# Reading a nanobody interface on phosphoribosylpyrophosphate synthetase

The target is a phosphoribosylpyrophosphate synthetase from Bacteroidota, possibly just one domain of it. Every structure here is a model, and every verdict on binding is a computed prediction, not a measurement.

Target sequence: MDQKFHYATVTEAISQLKEQGYTLDFNLIENQFKAGEQAFAANEFEIVDLYRYEGASDPADEAIVYALASASGIKGILVSGYGISTDDASTESLQQLHYKYQQSQQR

Starting nanobody: QVQLQESGGGLVQAGGSLRLSCAASGSIGNNWYMGWYRQAPGKQRELVAVILVAYKEYADSVKGRFTISRDNAKNTVYLQMDSLRPEDTAVYYCNAQNAFYEDEDYWGQGTQVTVSS

Predicted complex (target, then binder):
Amino acid sequence: MDQKFHYATVTEAISQLKEQGYTLDFNLIENQFKAGEQAFAANEFEIVDLYRYEGASDPADEAIVYALASASGIKGILVSGYGISTDDASTESLQQLHYKYQQSQQR
Amino acid sequence: QVQLQESGGGLVQAGGSLRLSCAASGSIGNNWYMGWYRQAPGKQRELVAVILVAYKEYADSVKGRFTISRDNAKNTVYLQMDSLRPEDTAVYYCNAQNAFYEDEDYWGQGTQVTVSS
Repeated sequence: MDQKFHYATVTEAISQLKEQGYTLDFNLIENQFKAGEQAFAANEFEIVDLYRYEGASDPADEAIVYALASASGIKGILVSGYGISTDDASTESLQQLHYKYQQSQQR
Repeated sequence: QVQLQESGGGLVQAGGSLRLSCAASGSIGNNWYMGWYRQAPGKQRELVAVILVAYKEYADSVKGRFTISRDNAKNTVYLQMDSLRPEDTAVYYCNAQNAFYEDEDYWGQGTQVTVSS
């Protein structure tokens, strides 16, 4: 019996989000969510859900799967993590979206 | 298309250390798992360590002794292997697998690690 690895739940989360219509594979570049040749302003999106995967030894060793949707119906997935956004110009955009998401979950 | 090239294998005495490197050519982004597998003679290939972004997971047999890390600027993943044991003897393979497109799964040629008692 092989050890059960939690990374498989990232794949399951992405698969289930695709079934819910989150079919764009986003990268975040210069405050835009890009999928192939398509580019969308990050501030047009909200985080609908997220799945966080933390390292056992250091919680900052994380990956986050973001489900993103715009009012116009564009839906996609961003895989990101702690520390990567701090070196890009887009750090504030994602942090603002994440902060807004956290506020909505506390109400 | 992704190509992976491992380096750093060799012969080492039990208790010693080795550092494996895997350089990736091609487009590897945040939505790619990168990892190390190993295969000893007569055994099936098994996962040793995997990294996604900064999230890391290890096989129970190597926890506390092995450390996976990733240098995004060099498009390279490393496996630091400390406190090596004879049972760590295997061919070690680098793997890159796209989390979004599961059919995109690439392997290196492997590097031999031999731990003598």

Numbering runs sequentially along each chain, without an antibody scheme. In the starting model, the binder's CDR2 spreads across the target: Leu52 rests on target Val10, Ala63 and Val79, Tyr55 covers the area around target Tyr53 and Glu62, and residues 57 to 60 meet the target's N-terminus. In CDR1, Asn31 hydrogen-bonds to target Asp25, and Tyr33 to target Tyr7 and Thr11. CDR3 sets Phe100 against target Ile14, Leu24 and Ile77.

Each candidate mutates the binder and is compared with the reference, the best design so far. Mutations arrive together, so explanations for any one are inferences.

## 1. Positions 33, 53 and 101

What happens with p.Tyr33Ser + p.Val53Met + p.Tyr101Glu?

Result: A large predicted loss, with no reliable placement of the binder. Serine removes the ring that lies on target Tyr7 and Val10, while methionine may crowd valine's spot by target Ala63, Ser80 and Gly81. Binder Tyr101 only grazes the target in the reference.

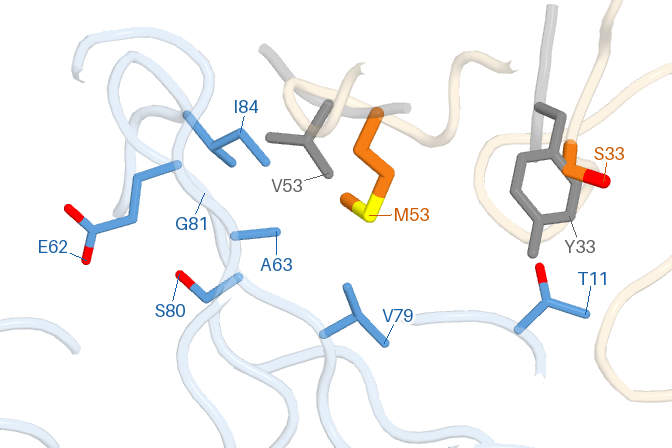
Binder p.Val53Met and p.Tyr33Ser near target Thr11, Ala63 and Ser80, with old side chains gray, new ones orange and target residues blue. Throughout, dashed lines are the polar contacts of just the one model drawn; some don't hold up in repeat predictions, and the text doesn't count them.

## 2. Positions 33, 54 and 55

How does p.Tyr33Glu + p.Ala54Asp + p.Tyr55Thr fare?

Result: The predicted loss is large, and the pose is uncertain. Two well-packed binder rings disappear at once. Binder Ala54 lies against target Asp61, so aspartate there could also bring like charges together.

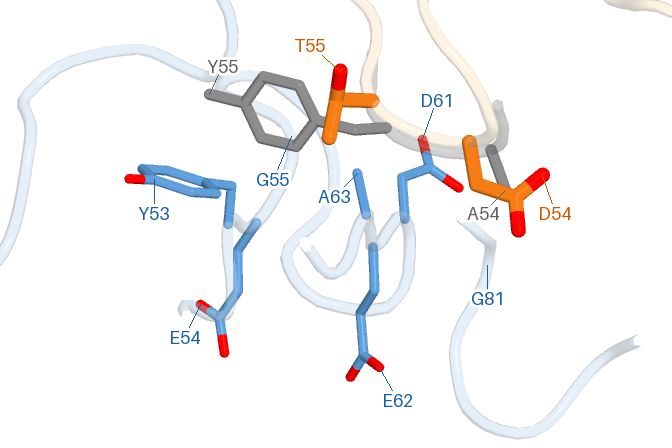
Binder p.Tyr55Thr and p.Ala54Asp with target Tyr53, Asp61 and Glu62.

## 3. Positions 55, 57 and 99

What comes of p.Tyr55Phe + p.Glu57Asp + p.Ala99Val?

Result: A large predicted loss, without a trustworthy pose. Shortening binder Glu57 may break its hydrogen bonds to the backbone of target His6 and Tyr7. Position 55 loses only a hydroxyl, and valine adds bulk where binder Ala99 brushes target Ile14.

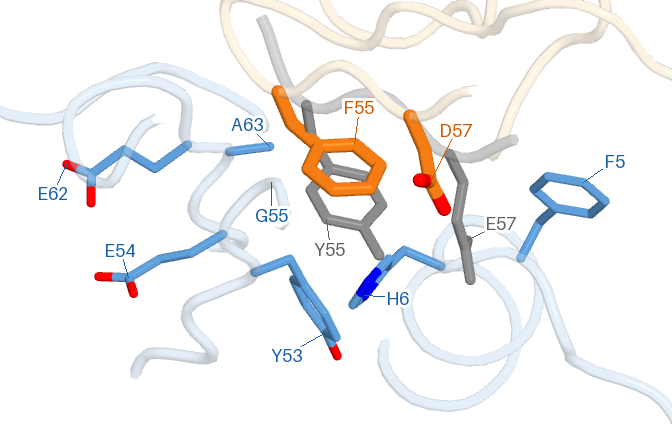
Binder p.Tyr55Phe and p.Glu57Asp with target Phe5, His6 and Tyr53.

## 4. Positions 30, 33 and 59

Where does p.Asn30Leu + p.Tyr33Lys + p.Ala59Pro lead?

Result: To a large predicted loss and no dependable docking. Lysine puts a charge in place of the ring beside nonpolar target Val10, and proline restricts the CDR2 backbone. Binder Asn30 and Ala59 have only faint contacts to give up.

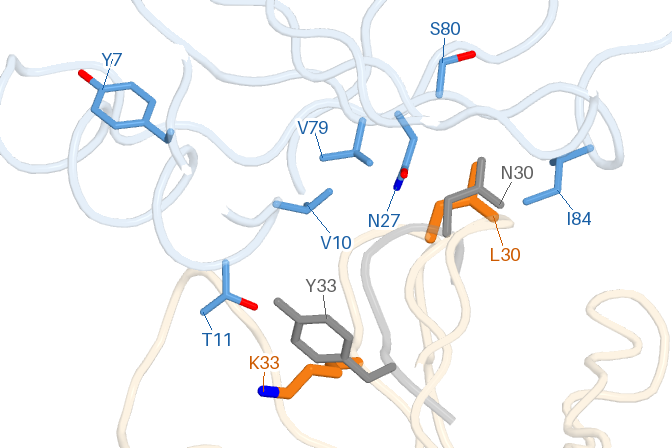
Binder p.Tyr33Lys and p.Asn30Leu with target Tyr7, Val10 and Val79.

## 5. Positions 33, 53 and 55

What does p.Tyr33Phe + p.Val53Ala + p.Tyr55Lys do?

Result: It brings a predicted gain and becomes the reference. Binder Phe33 keeps contact with target Val10 but sheds tyrosine's hydrogen bonds, and binder Ala53 still meets target Ala63 and Ser80. In the same loop, Lys55 lies along target Tyr53, Glu54, Glu62 and Ala63. Its positive charge may suit this acidic patch, although no salt bridge appears. Contacts are lost overall, including binder Glu102 on target Thr11, so they alone do not explain the gain.

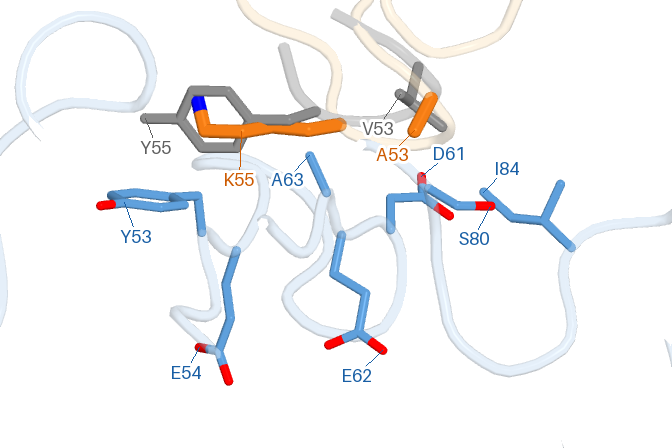
Binder p.Tyr55Lys and p.Val53Ala with target Glu54, Glu62 and Ser80.

## 6. Positions 30, 31 and 55

How does p.Asn30Ile + p.Asn31Arg + p.Lys55Tyr compare?

Result: This is a predicted loss, despite new contacts. Binder Ile30 settles on target Ser80 and Ile84, and binder Tyr55 recovers its broad footprint. The binder's Arg31 forms a salt bridge with target Asp25 but gives up asparagine's contact with target Val79. Losing that close fit, or lysine's charge, may outweigh the additions.

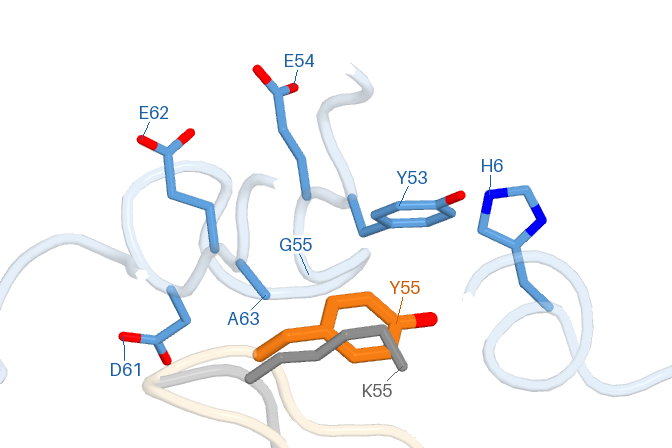
Binder p.Lys55Tyr with target Tyr53, Glu54 and Glu62.

## 7. Positions 52, 53 and 100

What follows from p.Leu52Phe + p.Ala53Val + p.Phe100Tyr?

Result: A large predicted loss, with the pose left unresolved. All three side chains grow. Binder Leu52 already sits among target Val10, Ala63 and Val79, and the hydroxyl added at 100 may fit poorly near nonpolar target Ile14 and Ile77.

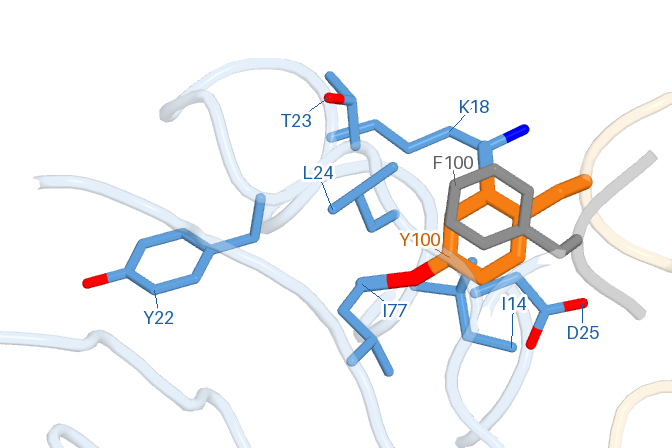
Binder p.Phe100Tyr with target Ile14, Leu24 and Ile77.

## 8. Positions 34, 98 and 104

What happens with p.Met34Leu + p.Asn98Ser + p.Glu104Tyr?

Result: A predicted gain makes this the new reference. None of the new side chains, in CDR1 or CDR3, steadily touches the target, and only Asn98 grazed it before, at target Asp25. Yet binder Asn30 now packs against target Asn27 and forms hydrogen bonds with it and the backbone of target Leu28. The mutations may act indirectly by shaping the loops.

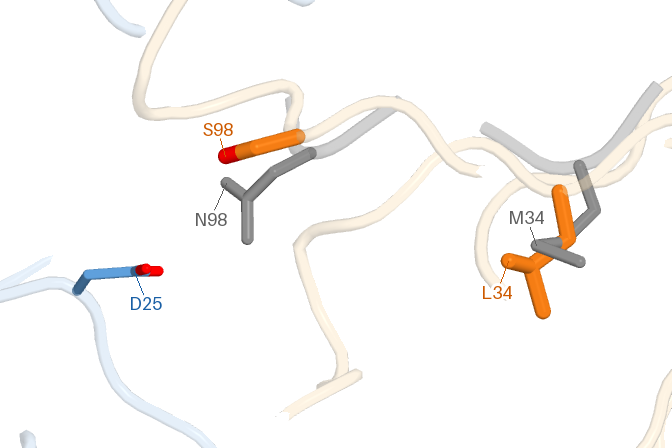
Binder p.Asn98Ser and p.Met34Leu with target Asp25.

## 9. Positions 52, 55 and 101

How does p.Leu52Met + p.Lys55Arg + p.Tyr101Trp fare?

Result: The predicted loss is large. Binder Arg55 gains a hydrogen bond to the backbone of target Glu54, and binder Trp101 one to target Asp25. However, positions 52 and 55 both leave target Ala63, and binder Asn30 lets go of target Asn27 and Leu28. The new bonds seem a poor trade for that fit.

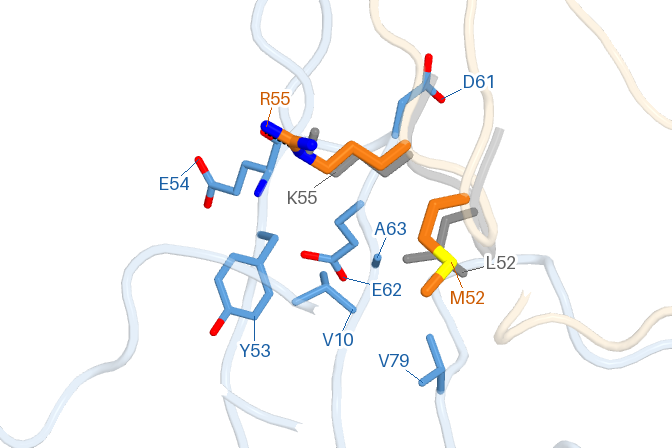
Binder p.Lys55Arg and p.Leu52Met with target Val10, Glu54 and Ala63.

## 10. Positions 29, 33 and 54

What comes of p.Gly29Trp + p.Phe33Tyr + p.Ala54Pro?

Result: A large predicted loss, with no convincing pose. Binder Ala54 shares a backbone hydrogen bond with target Glu62, which proline could disrupt since it lacks an amide hydrogen. Tryptophan replaces a flexible glycine near target Asn27, and the restored hydroxyl at 33 does not rescue the combination.

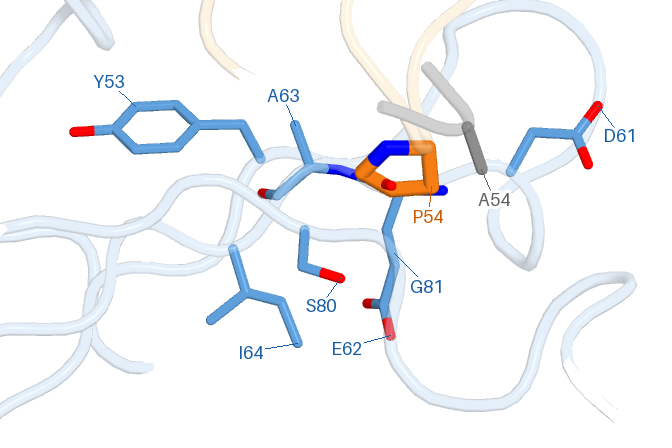
Binder p.Ala54Pro, overlaid on the reference pose, with target Asp61, Glu62 and Ala63.

## 11. Positions 53, 55 and 101

What does p.Ala53Asn + p.Lys55Arg + p.Tyr101Glu do?

Result: It gives a large predicted loss. Binder Asn53 hydrogen-bonds to the backbone of target Ser80 but leaves target Ala63, and binder Arg55 again bonds to target Glu54. CDR3's Glu101 trades packing on target Asp25 for a salt bridge with target Lys18, while binder Asn30 stops packing on target Asn27. Added polar contacts may not repay the cost of shedding water.

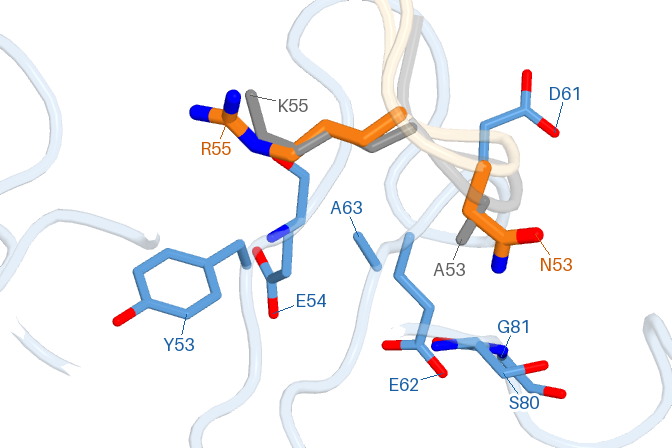
Binder p.Lys55Arg and p.Ala53Asn with target Glu54, Ala63 and Ser80.

## 12. Positions 30, 53 and 100

Where does p.Asn30Arg + p.Ala53Asp + p.Phe100Val lead?

Result: To a large predicted loss and a shifted pose. Valine, apparently too small, abandons phenylalanine's packing on target Ile14, Leu24 and Ile77. Binder Arg30 lacks the hydrogen bonds to target Asn27 and Leu28, and binder Asp53 moves to target Gly81. The binder's Leu52 slides from target Val10 and Ala63 onto target Tyr7.

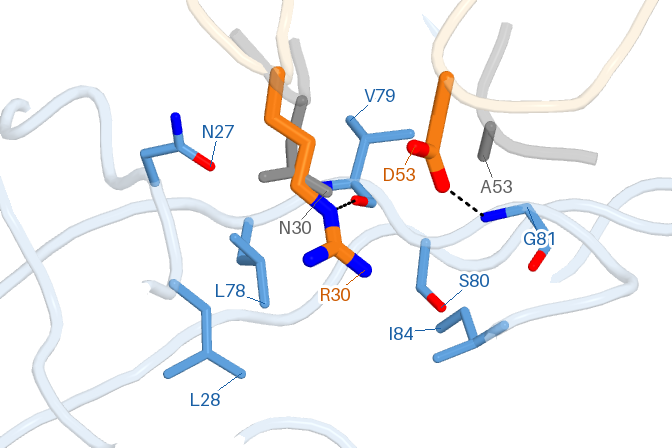
Binder p.Asn30Arg and p.Ala53Asp with target Asn27, Leu28 and Gly81.

## 13. Positions 28, 33 and 58

How does p.Ile28Ser + p.Phe33Trp + p.Tyr58Arg compare?

Result: It shows a predicted loss. Binder position 28 skims target Asn27 either way, and binder Trp33 loses phenylalanine's light touch on target Val10 and Thr11. In CDR2, Arg58 adds a hydrogen bond to target Ser57 and Lys56 reaches target Asp61. These contacts leave the loss unexplained.

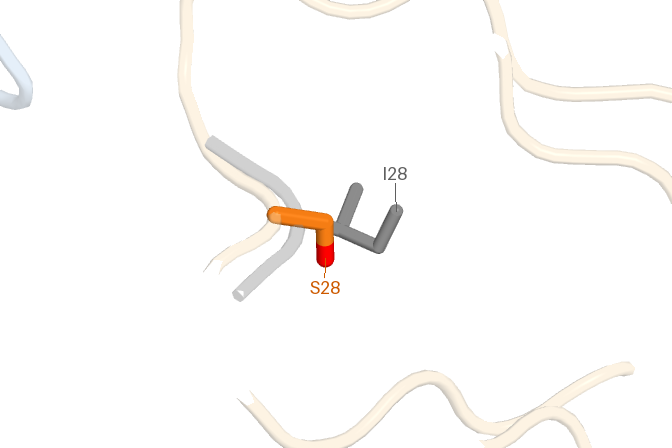
Binder p.Ile28Ser, with no target residue near enough to draw.

## 14. Positions 30, 55 and 99

What follows from p.Asn30Tyr + p.Lys55Leu + p.Ala99Phe?

Result: A large predicted loss. Binder Tyr30 loses asparagine's hydrogen bonds, and neighboring Asn31 loses those it makes in the reference to the backbone of target Phe26, Ile77 and Val79. Binder Leu55 keeps lysine's packing without its charge, and binder Phe99 gains target Ile14. The broken CDR1 network is a likely cause.

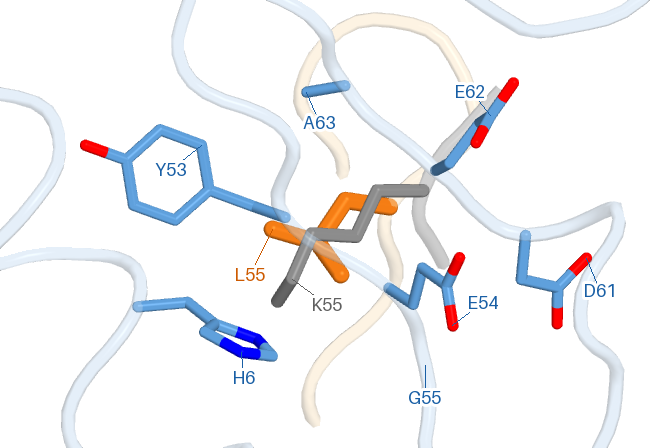
Binder p.Lys55Leu with target Tyr53, Glu54 and Glu62.

## 15. Positions 31, 52 and 57

What happens with p.Asn31Tyr + p.Leu52Trp + p.Glu57His?

Result: The predicted loss is large, and no credible pose emerges. Tyrosine is unlikely to reproduce binder Asn31's compact hydrogen bonding, and tryptophan may overfill leucine's site by target Val10 and Val79. Binder Glu57 has no stable contact in this reference.

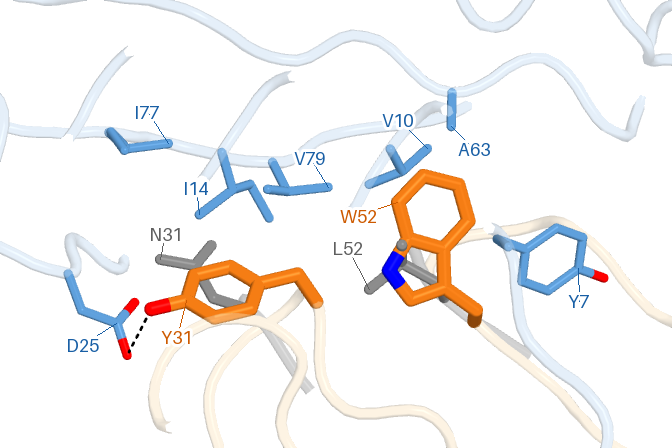
Binder p.Asn31Tyr and p.Leu52Trp with target Val10, Asp25 and Val79.

## 16. Positions 52, 53 and 57

How does p.Leu52Tyr + p.Ala53Tyr + p.Glu57Val fare?

Result: It suffers a large predicted loss, with its placement uncertain. Adjacent rings replace smaller side chains lying against target Ala63, Val79 and Ser80, probably crowding CDR2. Position 57 has no steady contact to lose.

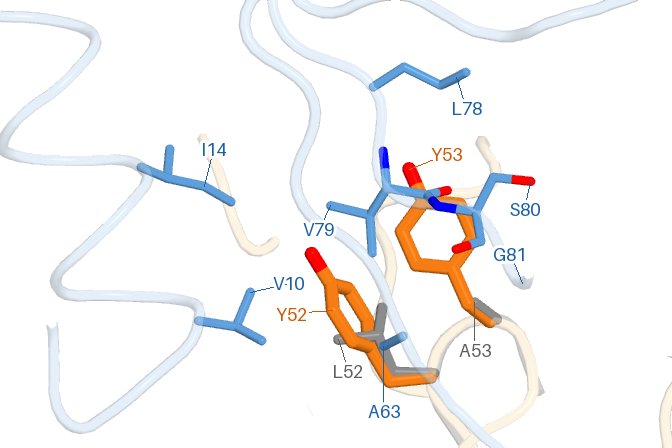
Binder p.Ala53Tyr and p.Leu52Tyr, overlaid on the reference pose, with target Ala63, Val79 and Ser80.

## 17. Positions 30, 31 and 100

What comes of p.Asn30Phe + p.Asn31Arg + p.Phe100Trp?

Result: A large predicted loss, without a reliable pose. Both CDR1 amides that bond to the target's backbone are removed, and tryptophan may be too wide for phenylalanine's place between target Ile14 and Leu24.

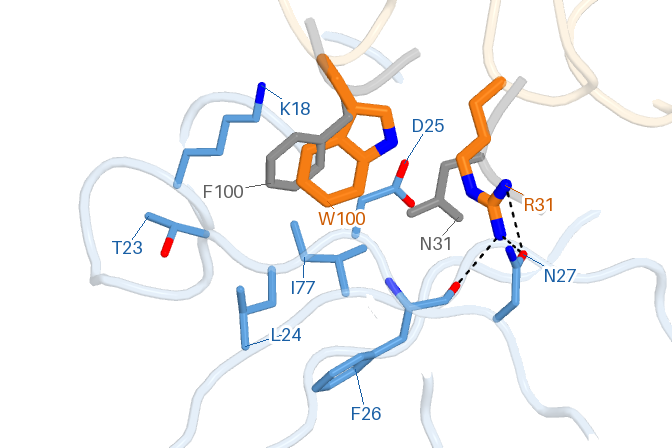
Binder p.Phe100Trp and p.Asn31Arg with target Lys18, Leu24 and Asp25.

## What does this target want from a binder?

The best design is candidate 8, a large predicted gain over the start, with a confidently modeled interface. It carries p.Tyr33Phe + p.Met34Leu + p.Val53Ala + p.Tyr55Lys + p.Asn98Ser + p.Glu104Tyr.

Final nanobody: QVQLQESGGGLVQAGGSLRLSCAASGSIGNNWFLGWYRQAPGKQRELVAVILAAKKEYADSVKGRFTISRDNAKNTVYLQMDSLRPEDTAVYYCNAQSAFYEDYDYWGQGTQVTVSS

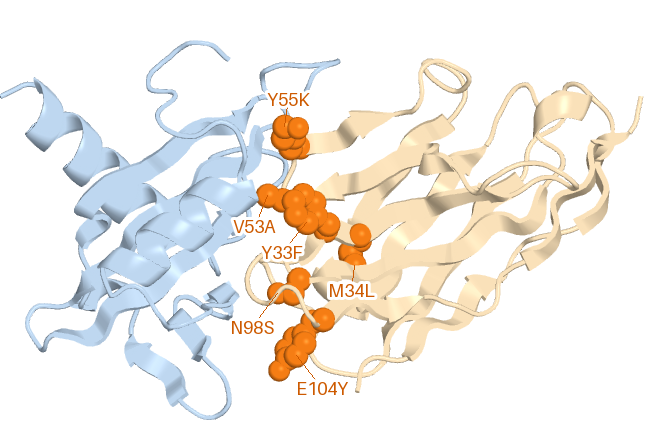
The whole final complex, target pale blue and binder pale orange, with side chains that differ from the start as orange spheres.

No mutation is tested alone, so these preferences are provisional. In CDR1, the predictions favor asparagine at 30 and 31, where small amides reach the backbone of target Phe26, Leu28, Ile77 and Val79 and the side chain of target Asp25.

In CDR2, they favor a medium aliphatic leucine at 52 against target Val10, Ala63 and Val79, small alanines at 53 and 54, and lysine at 55 along target Glu54 and Glu62. In CDR3, they favor phenylalanine at 100 against target Ile14, Leu24 and Ile77, with binder Tyr101 resting on target Asp25. The best design's Phe33, Leu34, Ser98 and Tyr104 make little or no contact and may support the loops.

The predictions disfavor combinations that put rings at 52, anything larger than alanine at 53, aspartate or proline at 54, or replacements at 30, 31 or 100. They also argue against trading close packing or backbone hydrogen bonds for an extra salt bridge.